# A nanobody interface on a Streptomyces peptidoglycan-binding protein

The surface covered by the nanobody was a patch of helices and loops on a peptidoglycan-binding protein from Streptomyces. At its centre, a short Ala-Gly-Thr loop joined two helical stretches, flanked by another helix and a loop near the C terminus.

Target sequence: MRKTGKSKALLATGTMMAALLGGVITASPANAAAPVFASGPAAAAAIHPCGETTIRTRSALTLIIVPRIRGSISTCYARQGMSGDYVYALQVNILVCYAGTPAATYIKNSGGADGVYGAGTRDAFKWIQRNVWGLTGSNVDGVYGPYARDHMLFALWWHTNTVPTTTNGRCSRYDV

Starting nanobody: EVQLVESGGGLVQAGGSLRLSCVASGIIFDDNAMAWYRQPPGNERDWVATIKYDLKFYADSVKGRFTVSRDNAKNTLYLQMNSLEPEDTATYYCWDWDRDIWGQGTLVTVSS

Predicted structure:
Amino acid sequence: MRKTGKSKALLATGTMMAALLGGVITASPANAAAPVFASGPAAAAAIHPCGETTIRTRSALTLIIVPRIRGSISTCYARQGMSGDYVYALQVNILVCYAGTPAATYIKNSGGADGVYGAGTRDAFKWIQRNVWGLTGSNVDGVYGPYARDHMLFALWWHTNTVPTTTNGRCSRYDV
Amino acid sequence: EVQLVESGGGLVQAGGSLRLSCVASGIIFDDNAMAWYRQPPGNERDWVATIKYDLKFYADSVKGRFTVSRDNAKNTLYLQMNSLEPEDTATYYCWDWDRDIWGQGTLVTVSS
């Protein structure tokens, strides 16, 4: 399991975005770039990396699985190089809810839902950002974040199984 | 033997309409994801539209002009193409994404 939350030092140069409320910075080398997170109008909100999952009930017997930081805080990002059960859940969302699109094909061709946010998962998110959400430019960054959480279709799972199984392709949004 | 067979292609003037059909044999449509792709002359296959249950997705170039639908009782996938443009000229293929089965294609030619 890998975290990209090893935050770093800032820089004197303007390549980093300093964040006040909800900002996040993942620093790297001397010319560290600001962390890339959710595209679109909400991309300015600084956030921490996801690391876990949480559930949201959708009916008496169904739920969705959402990446989170801790507790019920789901304002977080996932990007290339990260891994974990939350990445697996995102990949299942794409394979189930975007089946038959190029996004799902990127995941299928990169080995399926393996819990590793690789180039295939990045390209699937870029495709969805551009072709489903209508985003352009630097907002097509292949990063799951708060915009993606709010606009993505999430696979529905049966609530009561000891091993969750999807409801055979049914899907729901984060906010209903 | 499982087969997908497209039909309904032909020559049409710009602004016209066509409806493509893709009939499956040897399988029964259920919850499988189906897609239409097209290959313009001399180019690679491009994604056009996808249907799974009530979810439909369209390439930007065809949104508002093309409609994908299916009739599971007839094992048939449809693509209604309206306001056709010369750039829509291509061989159109249906794809059972879940089973990874392609049809043989049907040619659509849109003249100016």
């Amino acid at each position: 399991m890998r975290k990209t939350g090893k935050s770093k030092a800032l820089l004197a140069t303007g390549t980093m975005m300093a964040a006040l409320l909800g900002g996040v910075i993942t620093a790297s080398p001397a010319n560290a770039a600001a962390p890339v997170f959710a595209s679109g109008p909400a991309a300015a909100a600084a956030i921490h990396p996801c690391g876990e999952t949480t559930i949201r009930t959708r009916s008496a017997l169904t739920l969705i699985i959402v990446p989170r930081i801790r507790g019920s805080i789901s304002t977080c990002y996932a990007r290339q190089g990260m891994s974990g059960d939350y990445v697996y859940a995102l990949q299942v969302n794409i394979l189930v809810c975007y089946a038959g699109t190029p996004a799902a094909t990127y995941i299928k061709n990169s080995g399926g839902a393996d819990g590793v946010y690789g180039a295939g998962t990045r390209d699937a998110f870029k495709w969805i950002q551009r072709n489903v959400w209508g985003l352009t430019g630097s907002n097509v960054d292949g990063v799951y974040g708060p915009y993606a959480r709010d606009h993505m279709l999430f696979a529905l799972w049966w609530h009561t199984n000891t091993v969750p199984t999807t409801t055979n392709g049914r899907c729901s949004r984060y906010d209903v | 033997e499982v087969q997908l067979v497209e039909s309904g292609g032909g020559l049409v003037q710009a602004g016209g309409s066509l409806r493509l059909s893709c009939v499956a044999s040897g399988i029964i449509f259920d919850d499988n994801a189906m897609a239409w792709y097209r290959q313009p002359p001399g180019n690679e296959r491009d994604w056009v539209a996808t249907i799974k249950y009530d979810l439909k997705f369209y390439a930007d170039s065809v949104k508002g002009r093309f409609t994908v639908s299916r009739d599971n009782a007839k094992n048939t996938l449809y693509l209604q193409m309206n306001s056709l443009e010369p750039e829509d000229t291509a061989t159109y293929y249906c794809w059972d994404w879940d089973r990874d089965i392609w049809g043989q294609g049907t040619l659509v030619t849109v003249s100016s």

All structures and effects on binding were computed, not measured, and may be mistaken. Residues are numbered sequentially along each chain, not by an antibody scheme. Each variant was made from, and compared with, the best nanobody up to that point, called the template.

## The central loop and its neighbouring helices

The first variant combined Lys52Tyr and Leu55Phe in CDR2, where the lysine had rested against target Ala99 and the leucine against target Leu153. The modelled interaction became much weaker. No reliable pose emerged, so new contacts could not be assigned. The rings may have been too bulky, but neither change could be blamed individually.

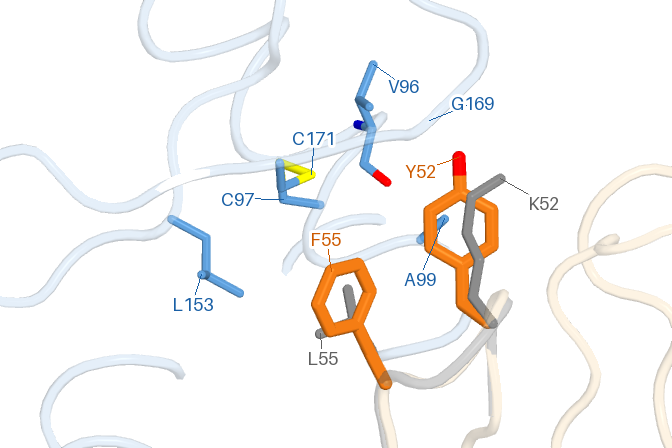
Lys52Tyr and Leu55Phe laid onto the template's pose near target Ala99 and Leu153, with old side chains gray, new ones orange and target residues blue. In every panel, a dashed line is a polar contact in that particular model; the description keeps to bonds found in a majority of the models.

Asp98Gly removed a CDR3 side chain that had only grazed target Lys108. This weakened the modelled interaction. The glycine made no lasting contact, and binder Trp97 lost its hydrogen bonds to target Thr105 and Lys108, instead simply resting against the threonine. Binder Asp31 also lost its bond to target Asn168. Glycine's flexibility may have loosened CDR3.

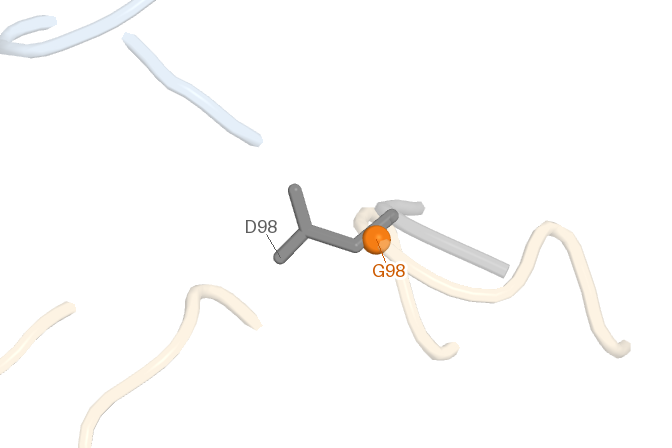
Asp98Gly, with no target residue near enough to be drawn.

Trp97Gln replaced the CDR3 residue that lay across target Ala99, Gly100, Ala104 and Lys108, hydrogen-bonding to target Thr105 and, through its own backbone, to Lys108. A far weaker modelled interaction resulted. The nanobody could not be placed with confidence, probably because glutamine lacks the broad, flat face with which the indole covered this surface.

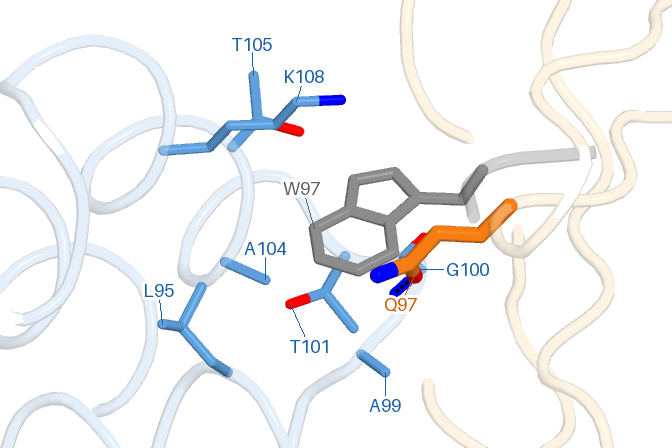
Trp97Gln among target Ala99, Gly100, Ala104, Thr105 and Lys108.

Lys52Arg exchanged the lysine lying against target Ala99 for another positively charged residue. The modelled interaction grew stronger, and this variant became the template. Arginine kept the alanine contact and added a hydrogen bond to the backbone of target Val96. Its longer side chain and guanidinium group presumably reached a carbonyl that lysine had not engaged.

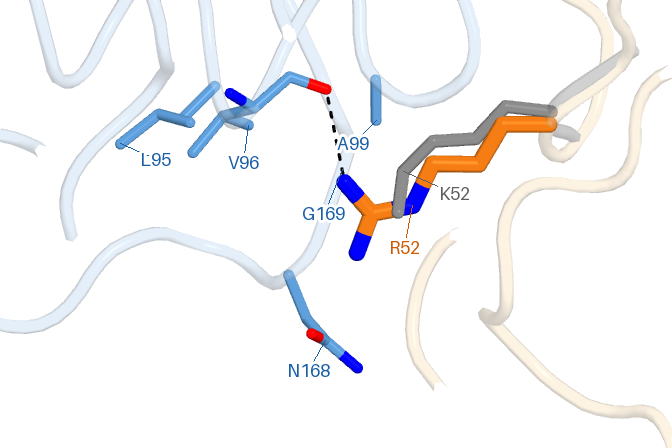
Lys52Arg beside target Val96 and Ala99.

Thr50Val was next paired with Leu55Phe. The threonine had touched target Gly100 and Thr101 and hydrogen-bonded to the glycine's backbone, while the leucine had met target Cys97 and Leu153. Together the changes greatly weakened the modelled interaction. In a shifted pose, valine kept the packing without the hydrogen bond, and phenylalanine lay against target Leu153 and Cys171. Binder Asp100 gained a salt bridge to target Lys108, but binder Trp97 lost its hydrogen bonds. The missing hydroxyl, the larger ring or both could have been responsible.

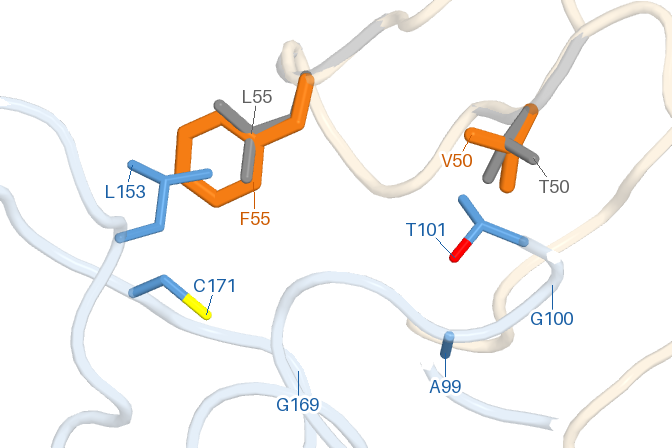
Thr50Val and Leu55Phe near target Gly100, Thr101, Leu153 and Cys171, with the old binder laid onto the new pose.

## The C-terminal loop and the edges of the site

Asp31Ser in CDR1 was combined with Tyr53Asn in CDR2. The aspartate had hydrogen-bonded to target Asn168, and the tyrosine had bonded to that residue's backbone while leaning on target Gly169. The pair strengthened the modelled interaction and joined Arg52 in the template. Serine now rested against Asn168, and asparagine hydrogen-bonded to the backbone of Gly169. Smaller, neutral side chains may have fitted this loop more easily, although their contributions were not separated.

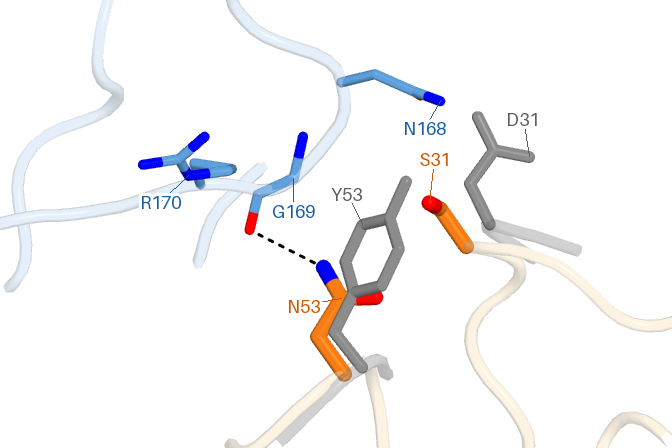
Asp31Ser and Tyr53Asn facing target Asn168, Gly169 and Arg170.

Leu55Pro altered a residue that by now touched target Cys97, Leu153 and Cys171. The modelled interaction was much weaker. Proline reached only Leu153, while binder Arg52 lost contact with target Ala99 and binder Asn53 lost its bond to target Gly169. Binder Trp47 gained a contact with target Thr101. The nearby losses suggested that proline's constrained backbone had distorted CDR2.

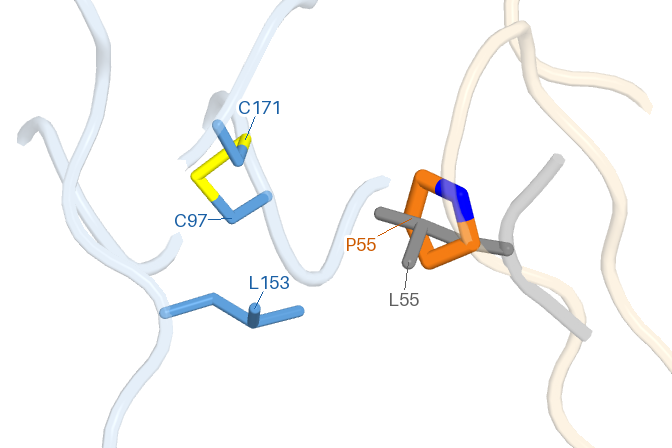
Leu55Pro beside target Cys97, Leu153 and Cys171.

Asp98Gly was then repeated on the updated template, where the aspartate still only brushed target Lys108. This time the modelled interaction weakened sharply. Glycine again had no stable partner, and the only loss elsewhere was between binder Leu55 and target Cys97. The contacts did not explain so large an effect.

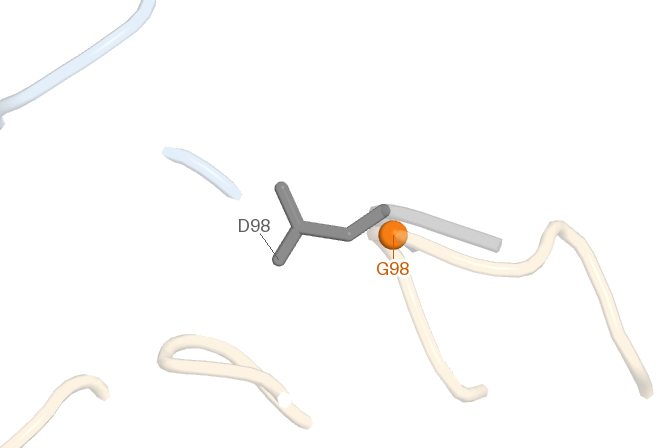
Asp98Gly in the updated template, with no target residue within drawing range.

Arg52Leu and Asp98Glu were introduced together. The arginine had bonded to the backbone of target Val96 and touched target Ala99 and Gly169, whereas the aspartate had scarcely reached target Lys108. A weaker modelled interaction followed. The pose moved, placing leucine against target Cys97, Tyr98 and Ala99 and leaving glutamate without a steady contact. Binder Trp95 met target Gly100, but binder Trp97 lost its hydrogen bonds. Nonpolar packing may have been a poor substitute for arginine's bond, though the glutamate could also have contributed.

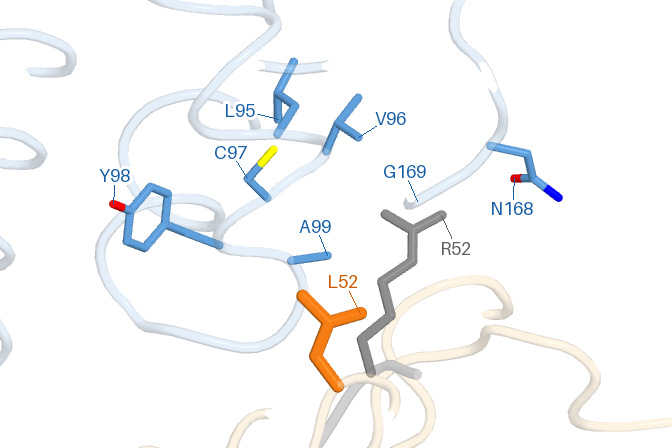
Arg52Leu near target Val96, Cys97, Tyr98 and Ala99.

Leu55Trp placed an indole where leucine had contacted target Cys97, Leu153 and Cys171. It made the modelled interaction weaker. Tryptophan retained Leu153 and Cys171 but not Cys97, and the nanobody shifted. Its framework residues Tyr37 and Trp47 gained contacts with the target's central loop, while its Trp97 lost the bonds to target Thr105 and Lys108. Accommodating the large ring apparently disturbed distant parts of the interface.

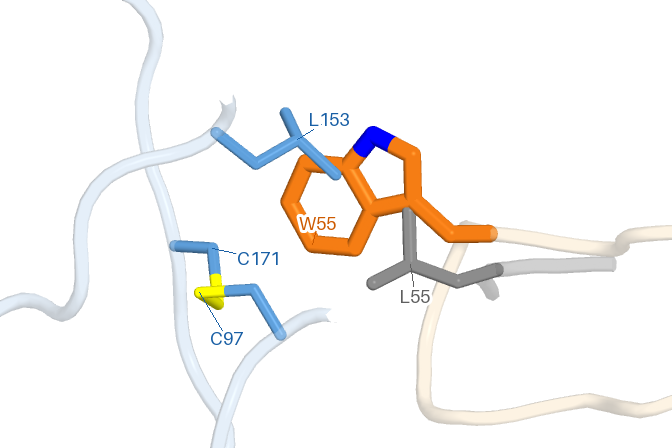
Leu55Trp with target Cys97, Leu153 and Cys171.

## The surface around target Ala99 and Gly100

Thr50Leu was combined with Trp97Tyr. The threonine had bonded to the backbone of target Gly100, and the tryptophan had covered target Leu95, Ala99, Gly100, Ala104 and Lys108, with bonds to Thr105 and Lys108. The modelled interaction became far weaker. No dependable pose was found. Leucine has no hydroxyl and tyrosine offers a smaller ring, so either change might have undermined the hold on the central loop.

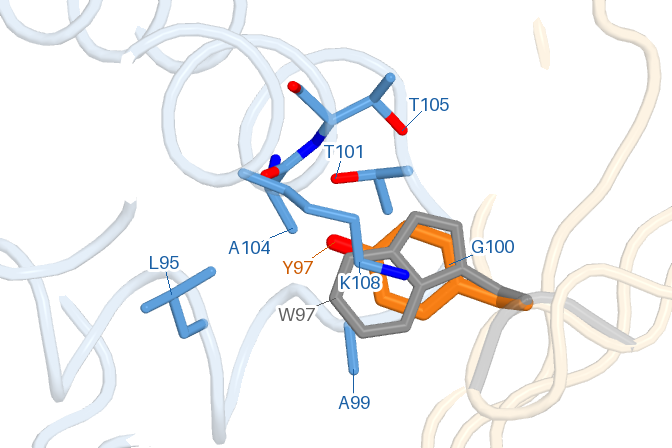
Trp97Tyr laid onto the template's pose near target Leu95, Ala99, Thr105 and Lys108.

Arg52Ala shortened the side chain that had bonded to target Val96 and lain against target Ala99 and Gly169. The modelled interaction weakened. Alanine hardly reached Ala99, and in the altered pose binder Trp95 touched target Gly100 while binder Trp97 lost its hydrogen bonds. As a single change, it supported the inference that arginine's reach to the target backbone helped to position the whole nanobody.

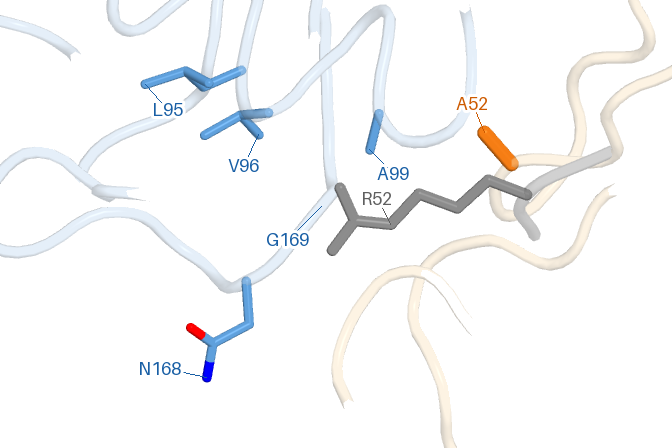
Arg52Ala beside target Val96, Ala99 and Gly169.

Ala33Ile, at a CDR1 residue touching target Ala99, was paired with Trp97Gln, at the residue spanning the target's central loop and adjoining helices. The result was a much weaker modelled interaction. The nanobody had no well-defined placement. Because Trp97Gln alone had done the same to the starting design, little could be learned about the isoleucine.

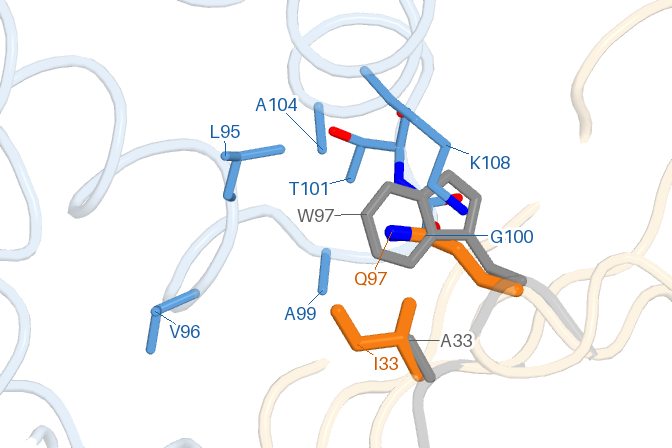
Ala33Ile and Trp97Gln laid onto the template's pose near target Ala99, Gly100, Ala104 and Lys108.

Thr50Val, now on its own, substituted a methyl for the hydroxyl of the threonine that had bonded to target Gly100 and touched Thr101. This left the modelled interaction weaker. Valine retained only the packing against Gly100. Binder Tyr37 gained a bond to that glycine's backbone, but binder Leu55, Phe57 and Lys63 lost their contacts with target Cys97, Thr101 and Asn131, respectively. Since valine and threonine are similar in shape, the hydroxyl was probably what mattered.

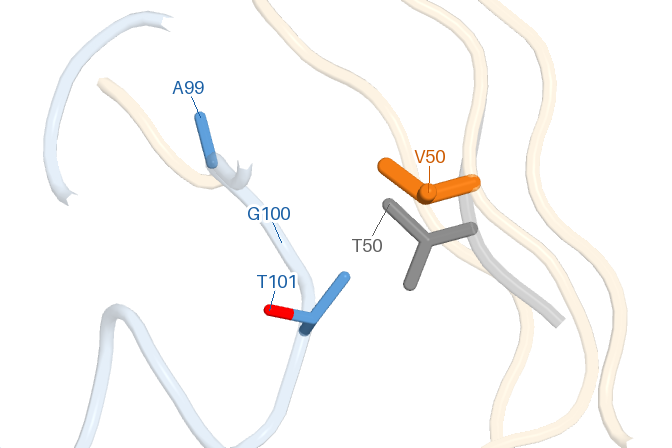
Thr50Val facing target Ala99, Gly100 and Thr101.

## Target Cys97, Tyr98 and their surroundings

Leu55Arg introduced a long, charged side chain where leucine had lain against target Cys97, Leu153 and Cys171. The modelled interaction became stronger, and the change was carried into the template. Arginine still touched Cys97 and hydrogen-bonded to the backbones of target Cys97 and Gly169. These bonds apparently outweighed the loss of leucine's other contacts and of the bond between binder Lys63 and target Asn131. Unlike the rings tried here, a flexible chain tipped with several donors was well suited to reaching backbone carbonyls.

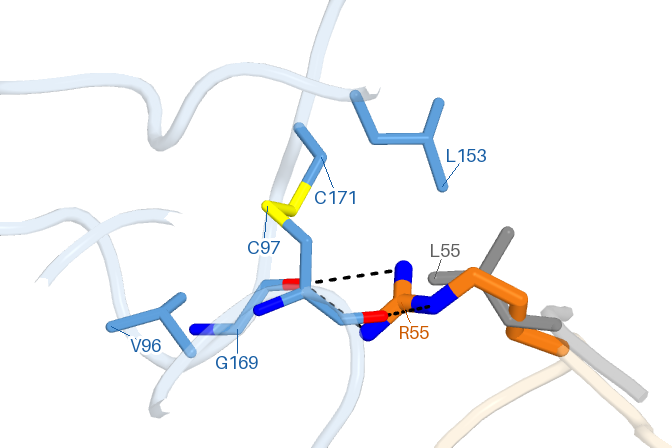
Leu55Arg among target Cys97, Leu153, Gly169 and Cys171.

Arg52Met was tested with Phe57Trp. The arginine had bonded to target Val96 and touched Gly169, and the phenylalanine had sat against target Tyr98, Thr101 and Val132. The modelled interaction weakened greatly. With the pose displaced, methionine touched target Cys97, tryptophan kept Tyr98 and Thr101 but not Val132, and binder Arg55 lost its contacts with target Cys97 and Gly169. Methionine could not reproduce arginine's bond, and the larger ring may have compounded the disruption.

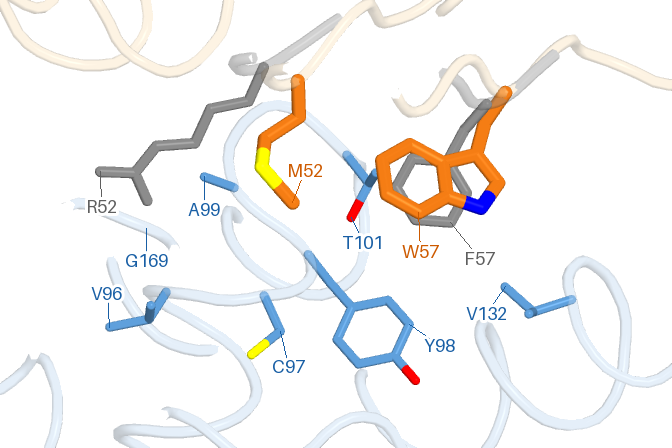
Arg52Met and Phe57Trp near target Val96, Cys97, Tyr98, Thr101 and Val132.

Asp98His replaced the aspartate at the fringe of target Lys108. The modelled interaction was weaker than the template's. Histidine made only glancing contact with target Ala99 and Lys108, and the contacts offered no clear explanation. Aspartate may have supported the shape of CDR3 or attracted the lysine from a distance.

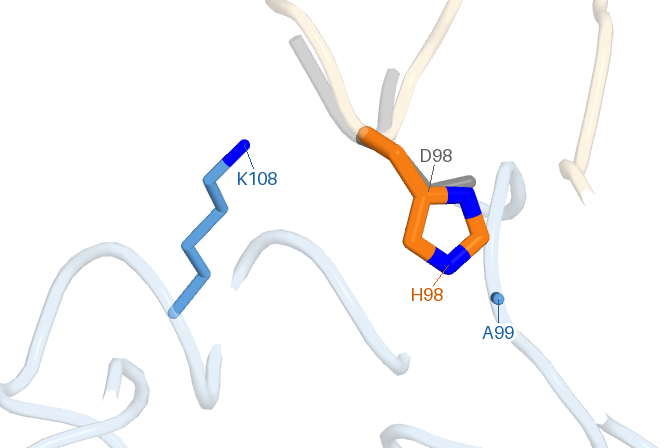
Asp98His near target Ala99 and Lys108.

Ala33Asp and Phe57Leu altered the alanine against target Ala99 and the ring against target Tyr98, Thr101 and Val132. This combination gave a far weaker modelled interaction. Aspartate stayed beside Ala99, while leucine reached only Tyr98. The pose changed, bringing binder Ala35 and Tyr37 onto target Gly100 but detaching binder Thr50 from the central loop. A charge beside a nonpolar methyl group and the loss of aromatic surface were both plausible causes.

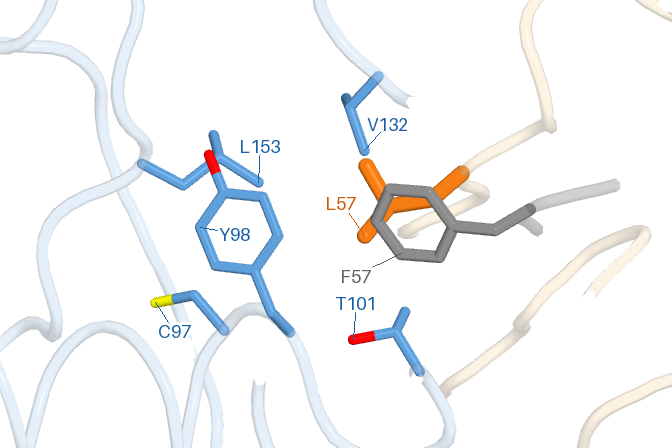
Phe57Leu beside target Tyr98, Thr101 and Val132.

## The interface as a whole

The best design carried Asp31Ser, Lys52Arg, Tyr53Asn and Leu55Arg. Its modelled interaction was much stronger than that of the starting nanobody, and its interface was predicted with confidence.

Final nanobody: EVQLVESGGGLVQAGGSLRLSCVASGIIFDSNAMAWYRQPPGNERDWVATIRNDRKFYADSVKGRFTVSRDNAKNTLYLQMNSLEPEDTATYYCWDWDRDIWGQGTLVTVSS

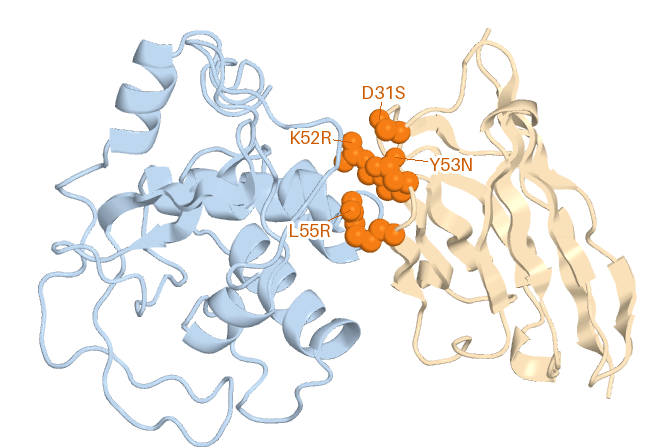
The final complex, with the target pale blue, the binder pale orange and side chains that differ from the start shown as orange spheres.

The predictions favored a binder that hydrogen-bonded to the target's exposed backbone and placed aromatic rings around the central loop. Binder position 50 called for threonine's hydroxyl, directed at target Gly100. Positions 52 and 55 were best served by arginines, the former reaching target Val96 and the latter target Cys97 and Gly169. Binder Trp97 supplied a broad face over the central loop and adjoining helices, Phe57 covered target Tyr98, Thr101 and Val132, and framework Trp47, which was never varied, lay against target Pro102 and Trp127.

Elsewhere, the predictions favored small polar residues at binder positions 31 and 53 as a pair, although Asn53 had no steady contact in the final model. They also favored keeping binder Asp98 despite its marginal contact. Binder Ala33 and Phe57 were varied only alongside other changes, so the case for retaining them was less direct. For a strong predicted interaction, the choices to avoid were replacing Trp97, removing the hydroxyl at position 50, using a short or nonpolar residue at 52, placing proline or a bulky aromatic ring at 55, and putting glycine or histidine at 98.